Designing a minibinder against a putative nucleic acid-binding protein from Aurantimonadaceae

How does a small protein hold a surface where oily side chains lie among charged ones? This site, on a putative nucleic acid-binding protein from Aurantimonadaceae, mixes leucines, valines and prolines with arginines and acidic residues. A binder has to cover nonpolar surface without stranding polar groups away from water. Our candidate has 72 residues and meets the target with two helices joined by a loop.

The target sequence, possibly one domain of the protein: MDGPTIYLDTNVLIALVEPVAPLTPNQRVFVEQIDAGALIAVTSEIALAECLVKPLTDAVAHTVRAYYALFASQSWLAVMSVSRAVLVEAAALRAAHRMALPDAIHVASARLAEASAFVTDDRRLPVPAVEKLGWSDMPVIR

The starting binder: MRRRRRRRRRRRSRLEEEMEEFYKAMEKRAKLYSGRSFSGSGSGSSYYRLLFRLFKAVVNSYEKELKELEEE

Predicted structure:
Amino acid sequence: MDGPTIYLDTNVLIALVEPVAPLTPNQRVFVEQIDAGALIAVTSEIALAECLVKPLTDAVAHTVRAYYALFASQSWLAVMSVSRAVLVEAAALRAAHRMALPDAIHVASARLAEASAFVTDDRRLPVPAVEKLGWSDMPVIR
Amino acid sequence: MRRRRRRRRRRRSRLEEEMEEFYKAMEKRAKLYSGRSFSGSGSGSSYYRLLFRLFKAVVNSYEKELKELEEE
């Protein structure tokens, strides 16, 4: 369990649970690395709140249950609480950068987790001190 | 007594319908990633294995609730 920690934003989690297209070859390699324990996936409890909005709006109860299961019981995904330390870091990020509070909580969580990479397709999101990787153009991580 | 039995029967029915909807959704997702039904080639990708583990967790959650209704 000593592989690099890779932070996943909400949209990456949605793409894994509710896929609309086949994974790219590099996305498949990434998932293989997670499954093998070579990479440690991390996210934040705030991502659960974001994941739940659409299935609750659409009344798709089994998808709500799937997100509860993902955040509670999958050994490959570590979920960070939104602690006071995270909130203080998020405030510092917002003082230094233009970003919404949810985004700042994600970035703060990744920084406090000492993530080697932050995976997002949000090109405008500042992610200081953590390598930003795209999901749609995911490279091979070593 | 009669009201409680009807409420339990309705709740059981809703959970069973949700499970059936879930099975259909998971079969569709599996076809998307394999290009075939998930009963096809036995060699799974790691993504298929992760999806299957999540699938089992959801099914276990439903079965636990159904079992609790039987024990009342």

Every structure and effect reported here comes from computer modelling, with nothing measured. In each round a script mutates the incumbent, the best binder so far, and the variant is compared with it.

Round 1. Binder Leu32, in the first helix, rests on the target's loop residues Pro19, Val20 and Ala21. What does p.Leu32Val do? Prediction: the variant binds worse, so the starting design remains the incumbent. Valine keeps Val20 and Ala21, but both it and binder Tyr33 lose Pro19. With one carbon fewer, it probably covers this nonpolar loop less well.

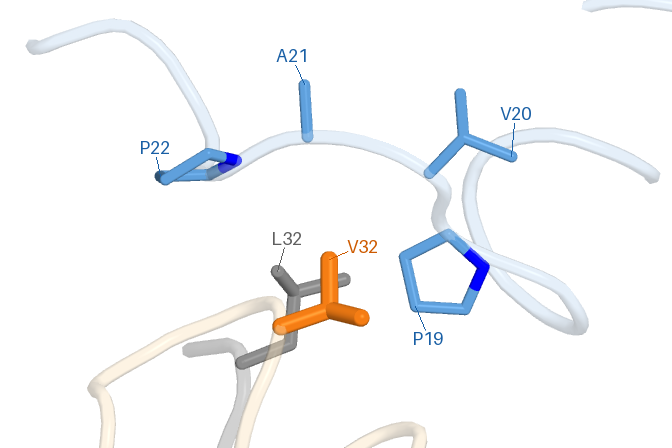
The p.Leu32Val mutation beside target Pro19, Val20, Ala21 and Pro22, with the old side chain gray, the new one orange and target residues blue. In every panel, a dashed line is a polar contact in that particular model; only those that persist from model to model count as bonds in the text.

Round 2. Binder Leu15, also in the first helix, only grazes target Arg65. What follows from p.Leu15Gln, which puts in a polar amide? Prediction: computed binding goes down sharply, and the mutation is dropped. The model no longer places the binder with confidence. So faint a contact cannot explain the loss; perhaps the leucine supports the binder's own fold.

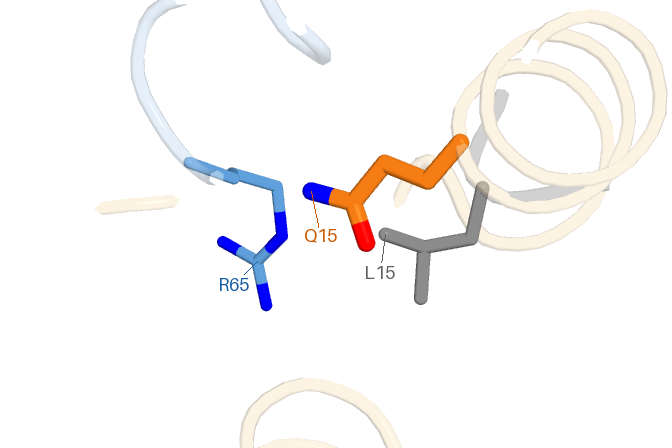
Close-up of p.Leu15Gln with target Arg65.

Round 3. The ring of binder Phe22, in the first helix, lies against target His62. How does the smaller, aliphatic side chain of p.Phe22Leu compare? Prediction: binding is improved, and this variant becomes the incumbent. Leucine still meets His62, while binder Tyr62 gains a hydrogen bond to that histidine's backbone and binder Glu18 loses its salt bridge to target Arg65. A less bulky residue may let the helices settle more comfortably here.

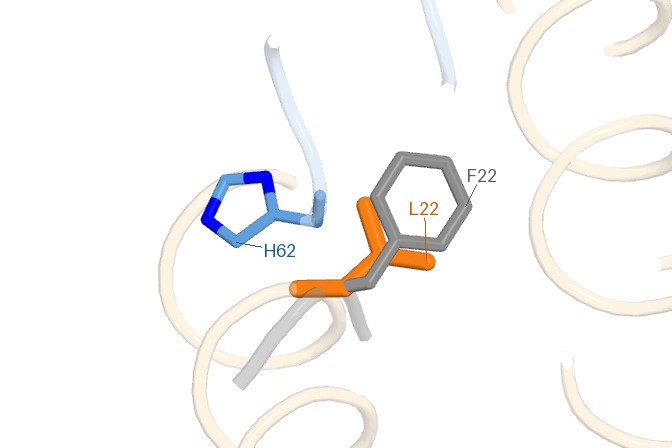
Close-up of p.Phe22Leu with target His62.

Round 4. Binder Leu54, in the second helix, sits among target Val17, Ala66, Ala69, Leu70 and Gln74. What happens when p.Leu54Ile moves the branch nearer the backbone? Prediction: binding is essentially unchanged, and leucine stays. Isoleucine keeps only Ala66 and Gln74, which suggests that a nonpolar residue can serve here without reproducing every contact.

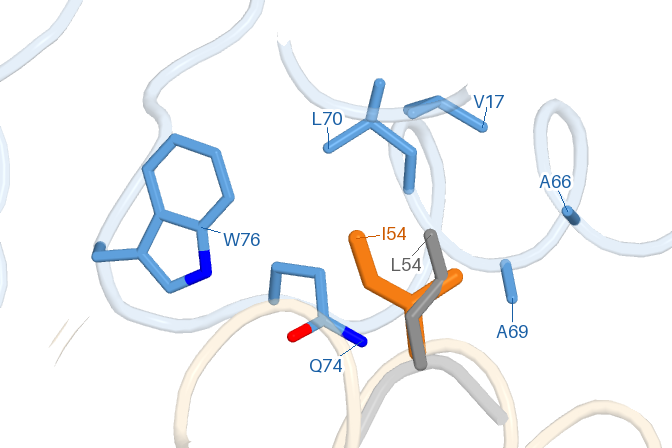
The p.Leu54Ile mutation among target Val17, Ala66, Ala69, Leu70, Gln74 and Trp76.

Round 5. Take the same binder leucine, in its mostly nonpolar patch around target Val17 and Leu70. What of p.Leu54Lys, a long chain with a positive tip? Prediction: the variant binds far worse and is set aside. No reliable binding arrangement emerges. The likely cost is pulling a charge out of water into a patch with no acidic partner.

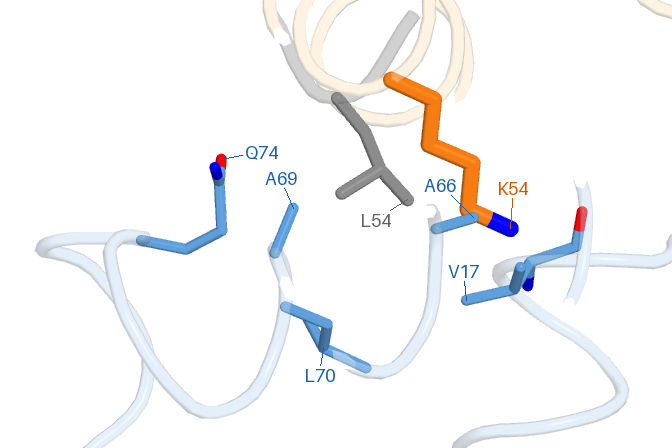
The p.Leu54Lys variant laid onto the incumbent's pose, with target Val17, Ala66, Ala69, Leu70 and Gln74.

Round 6. Now reverse the sign, again replacing the binder leucine that touches target Val17, Ala69 and Leu70. How does p.Leu54Glu fare? Prediction: it is computed to be highly unfavorable, and the incumbent stands. The binder's placement is again uncertain. Since both signs do badly, burying charge at all seems to be the trouble.

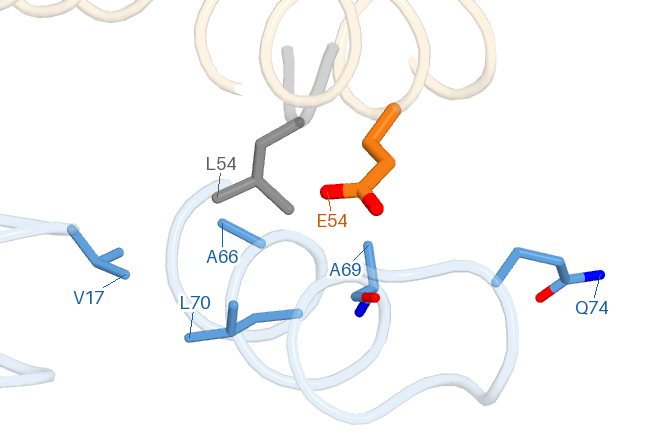
Close-up of p.Leu54Glu with target Val17, Ala66, Ala69, Leu70 and Gln74.

Round 7. One helical turn away, binder Leu50 leans on target Trp76. What comes of shortening it with p.Leu50Val? Prediction: computed binding hardly moves, so Leu50 is retained. Valine touches target Ile34, Asp35 and Trp76, and its backbone hydrogen bonds to Asp35. Binder Leu32 and Tyr33 gain hydrogen bonds to the backbones of target Leu23 and Leu16, respectively, but binder Ser46 loses its hold on target Val31, Glu32 and Asp35. Gains and losses appear to cancel.

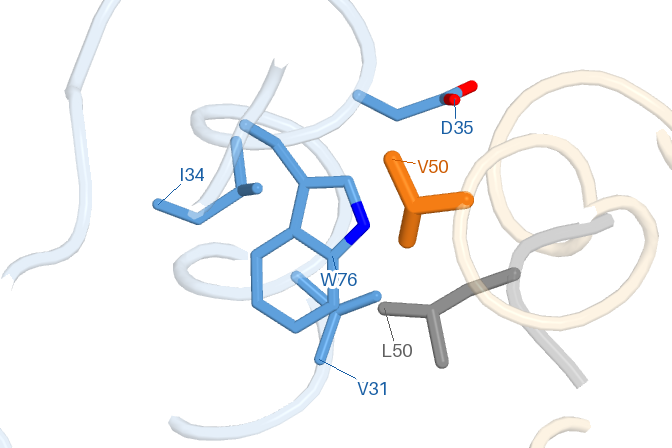
The p.Leu50Val mutation with target Val31, Ile34, Asp35 and Trp76.

Round 8. Binder Tyr47, early in the second helix, contacts target Leu16, Leu23 and Val31 and hydrogen bonds to the Leu16 backbone. What does the larger ring of p.Tyr47Trp do? Prediction: binding is about the same, and tyrosine stays. Tryptophan keeps Leu23 and Val31 but gives up Leu16, hydrogen bond included. Elsewhere, binder Arg29 reaches target Glu18, while binder Ser46 loses its bond to target Asp35 and binder Leu54 leaves target Val17. Aromatic coverage may matter more than the hydroxyl.

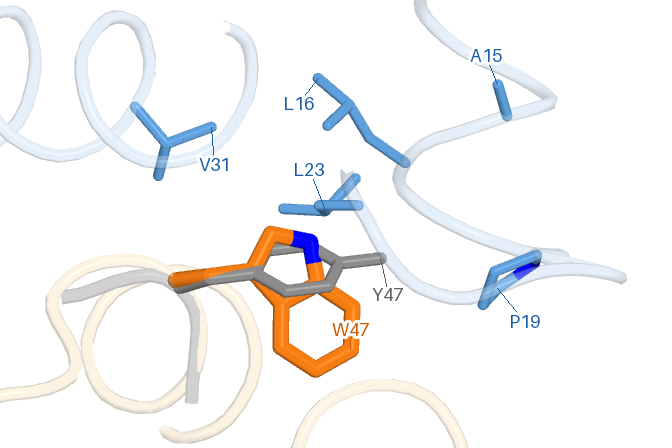
The p.Tyr47Trp mutation with target Ala15, Leu16, Pro19, Leu23 and Val31.

Round 9. Return to binder Leu54, which spans the patch from target Val17 to Gln74. What is the effect of p.Leu54Val, smaller but still nonpolar? Prediction: there is no clear change in binding, and the incumbent is kept. Valine touches target Ala66, Leu70 and Gln74, and binder Arg53 loses its salt bridge to target Asp35. Chemical character seems to count for more than exact size.

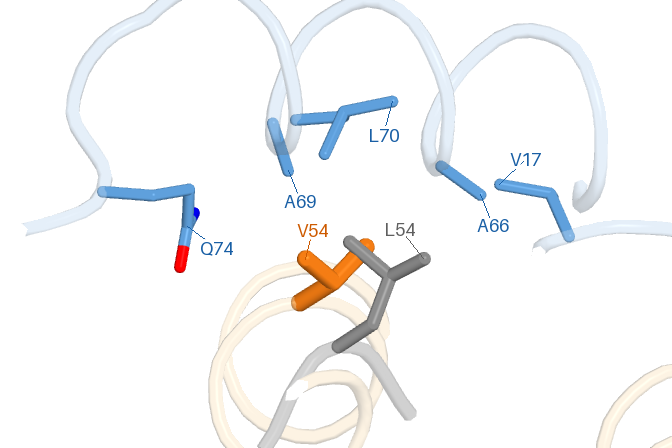
Close-up of p.Leu54Val with target Val17, Ala66, Ala69, Leu70 and Gln74.

Round 10. Arginine spreads its charge over a flat group at the end of a long arm. How does p.Leu54Arg do in place of the binder leucine beside target Ala66, Ala69 and Leu70? Prediction: binding is greatly reduced, and the mutation is discarded. The model finds no convincing way to seat the binder. As with lysine and glutamate, charge probably conflicts with the nonpolar surroundings.

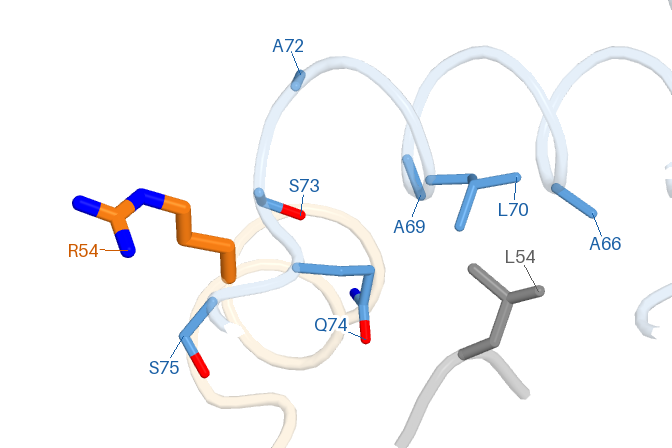
The p.Leu54Arg variant laid onto the incumbent's pose, with target Ala66, Ala69, Leu70, Ala72, Ser73, Gln74 and Ser75.

Round 11. Binder Arg29, in the first helix, hydrogen bonds to the backbone of target Val17 and lies on Pro19. What happens when p.Arg29Tyr exchanges its charge for an aromatic ring? Prediction: computed binding goes up, and Tyr29 joins Leu22 in the incumbent. The hydrogen bond is gone, and tyrosine rests against target Glu18 and Pro19. Aromatic rings often pair well with proline, which may outweigh the lost bond.

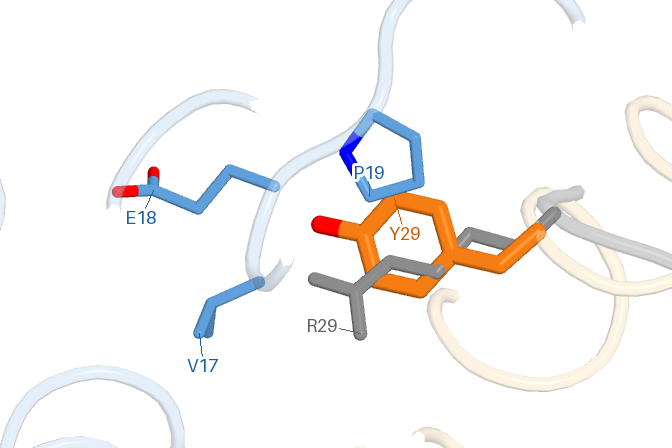
The p.Arg29Tyr mutation with target Val17, Glu18 and Pro19.

Round 12. Binder Leu32 now covers the target loop from Pro19 through Pro22. What about its isomer, introduced by p.Leu32Ile? Prediction: binding is unchanged, so leucine remains. Isoleucine holds Val20, Ala21 and Pro22 but misses Pro19. Valine missed it too, so that contact alone is unlikely to explain round 1. Isoleucine's extra carbon may help, though the incumbent has also changed since then.

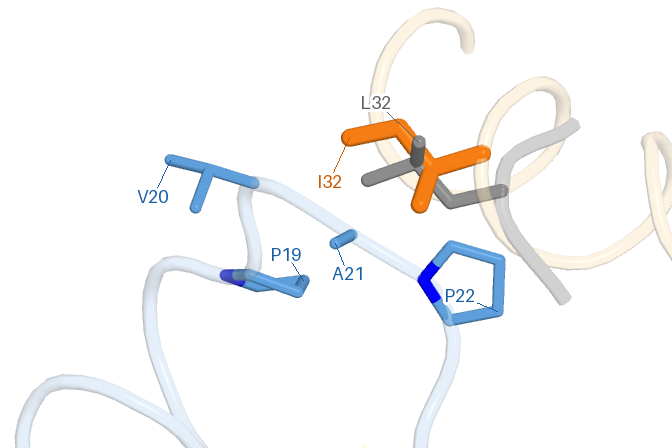
Close-up of p.Leu32Ile with target Pro19, Val20, Ala21 and Pro22.

Round 13. Binder Ser61, in the second helix, hydrogen bonds to target Arg65. What does a negative charge, from p.Ser61Asp, do beside that arginine? Prediction: the variant binds about as well as the incumbent and is not adopted. Aspartate scarcely reaches Arg65, and binder Tyr62 loses its bond to the backbone of target His62. Opposite charges do not guarantee a salt bridge, presumably because geometry must also cooperate.

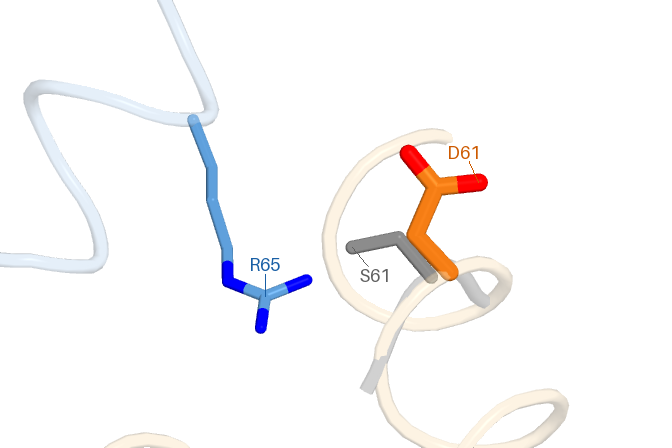
Close-up of p.Ser61Asp with target Arg65.

Round 14. Binder Leu51, in the second helix, just brushes target Leu16 and Val17. How does the unbranched side chain of p.Leu51Met compare? Prediction: the mutation is computed to be favorable and is carried forward. Methionine settles against target Val17 and Trp76, and binder Tyr33 gains a hydrogen bond to the Val17 backbone. The longer, flexible chain plausibly fills nonpolar space that leucine leaves open.

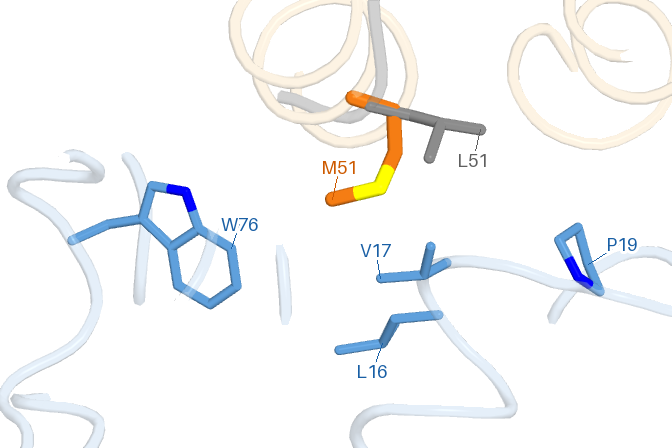
The p.Leu51Met mutation with target Leu16, Val17, Pro19 and Trp76.

Round 15. Binder Ser34, at the end of the first helix, makes only marginal contact with target Arg28. What does the acid of p.Ser34Glu bring? Prediction: computed binding stays level, and serine is kept. The new residue hydrogen bonds to Arg28 through its backbone, with no salt bridge. Its charge apparently goes unused.

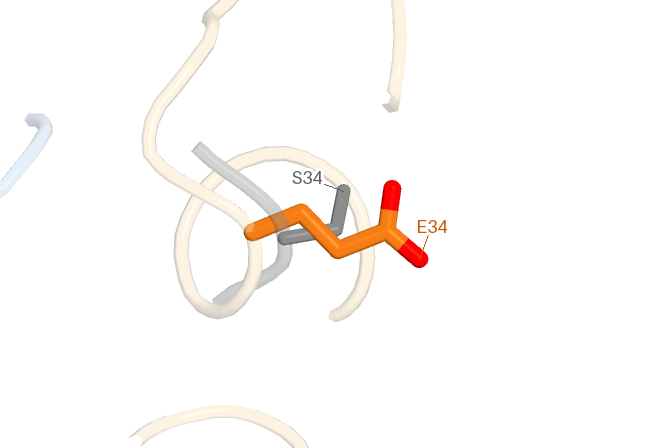
Close-up of p.Ser34Glu, with no target residue near enough to be drawn.

Round 16. Binder Ser46 begins the second helix, touching target Val31, Glu32 and Asp35 and hydrogen bonding to Asp35. What happens when p.Ser46Ala removes its hydroxyl? Prediction: the effect on binding is neutral, and the incumbent holds. Alanine keeps the same neighbors without the hydrogen bond. A close fit by a small residue may be enough.

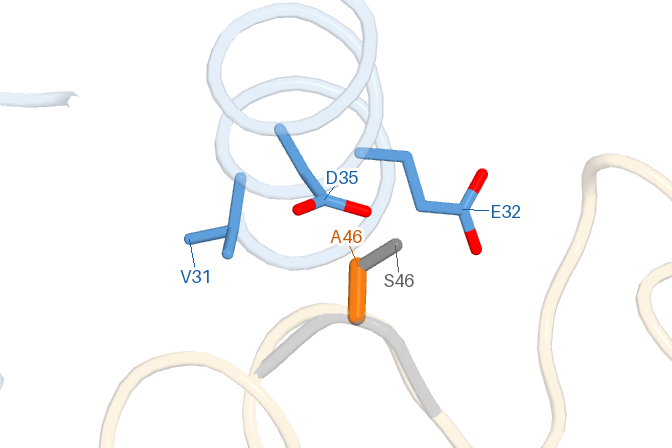
The p.Ser46Ala mutation with target Val31, Glu32 and Asp35.

Round 17. Binder Ser45, in the connecting loop, is at the edge of contact with target Arg28. What does the added methyl group of p.Ser45Thr do? Prediction: binding is much the same, so Ser45 stays. Threonine makes no consistent contact with the target, suggesting that this position contributes little.

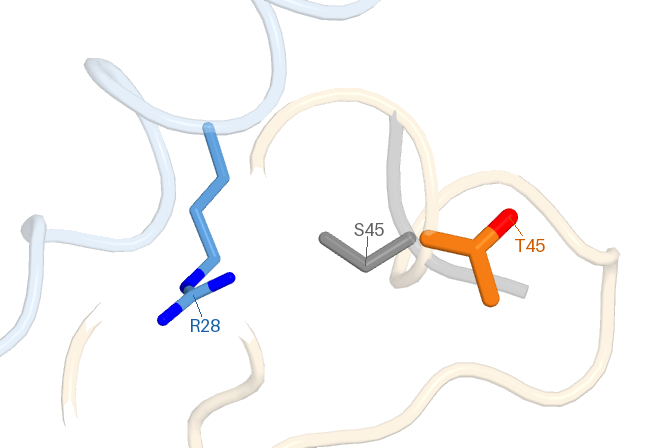
Close-up of p.Ser45Thr with target Arg28.

Round 18. Binder Glu65, in the second helix, forms a salt bridge with target Arg65. What follows when p.Glu65Gln keeps the shape and removes the charge? Prediction: computed binding holds steady, and glutamate is retained. Glutamine hydrogen bonds to the same arginine, so a neutral polar partner appears to serve about equally well.

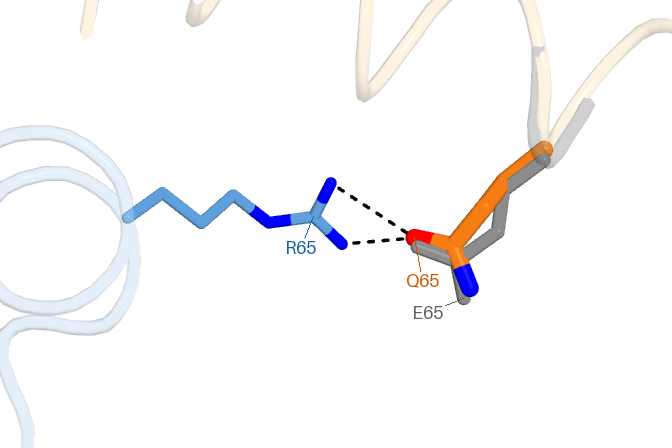
Close-up of p.Glu65Gln with target Arg65.

Round 19. Binder Leu22 rests on target His62. How does p.Leu22Asn, similar in shape but polar, behave there? Prediction: the variant binds worse, and leucine stays. Asparagine hydrogen bonds to the His62 backbone, binder Glu21 touches His62, and binder Tyr48 bonds to target Arg28. However, binder Tyr29 leaves target Glu18 and Pro19, and binder Leu32 also loses Pro19. The first helix seems to shift, trading useful packing for contacts that are worth less.

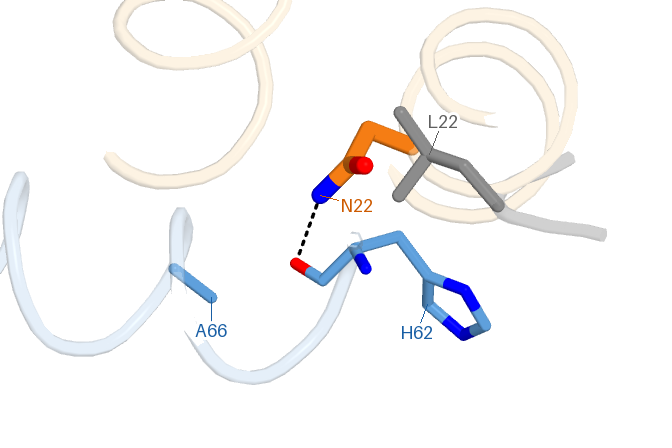
The p.Leu22Asn mutation with target His62 and Ala66.

The best design overall is the incumbent from round 14, carrying p.Phe22Leu, p.Arg29Tyr and p.Leu51Met. It is predicted to bind far better than the starting design, and its interface is modelled with confidence.

Its sequence: MRRRRRRRRRRRSRLEEEMEELYKAMEKYAKLYSGRSFSGSGSGSSYYRLMFRLFKAVVNSYEKELKELEEE

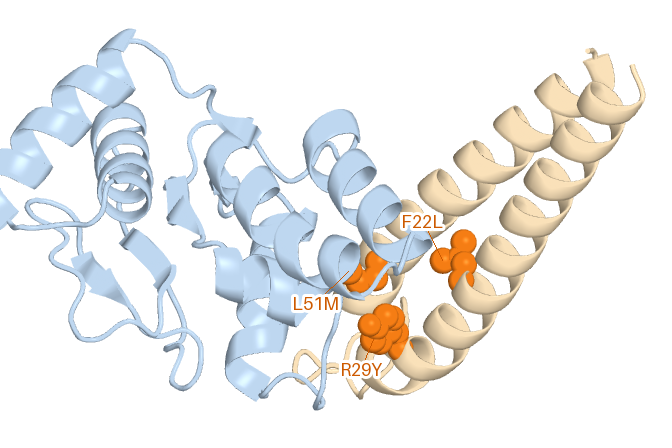
The whole final complex, with the target pale blue, the binder pale orange and the side chains that differ from the start as orange spheres.

What, then, does this target want? The predictions favor well-fitted nonpolar contact. On the binder's second helix, position 54 needs a hydrophobic side chain facing the target patch around Ala66, Ala69 and Leu70; leucine, isoleucine and valine all serve. Binder position 51 favors methionine, which reaches target Val17 and Trp76. Position 50 accepts leucine or valine against that same tryptophan, and position 47 accepts either tyrosine or tryptophan over target Leu23 and Val31.

On the binder's first helix, the predictions favor tyrosine at 29 and leucine or isoleucine at 32, covering the target loop from Glu18 to Pro22. At binder position 22, facing target His62, leucine does better than either the bulkier phenylalanine or the polar asparagine.

The polar contacts that are varied look more forgiving. Binder positions 46, 61 and 65 each give up a hydrogen bond or a charge with little change in predicted binding, and acids placed near the target's arginines bring no computed gain. The predictions argue most strongly against a charge at binder position 54 and against glutamine in place of binder Leu15, even though that leucine hardly meets the target. They also disfavor shrinking binder Leu32 to valine, and giving up nonpolar packing for extra hydrogen bonds.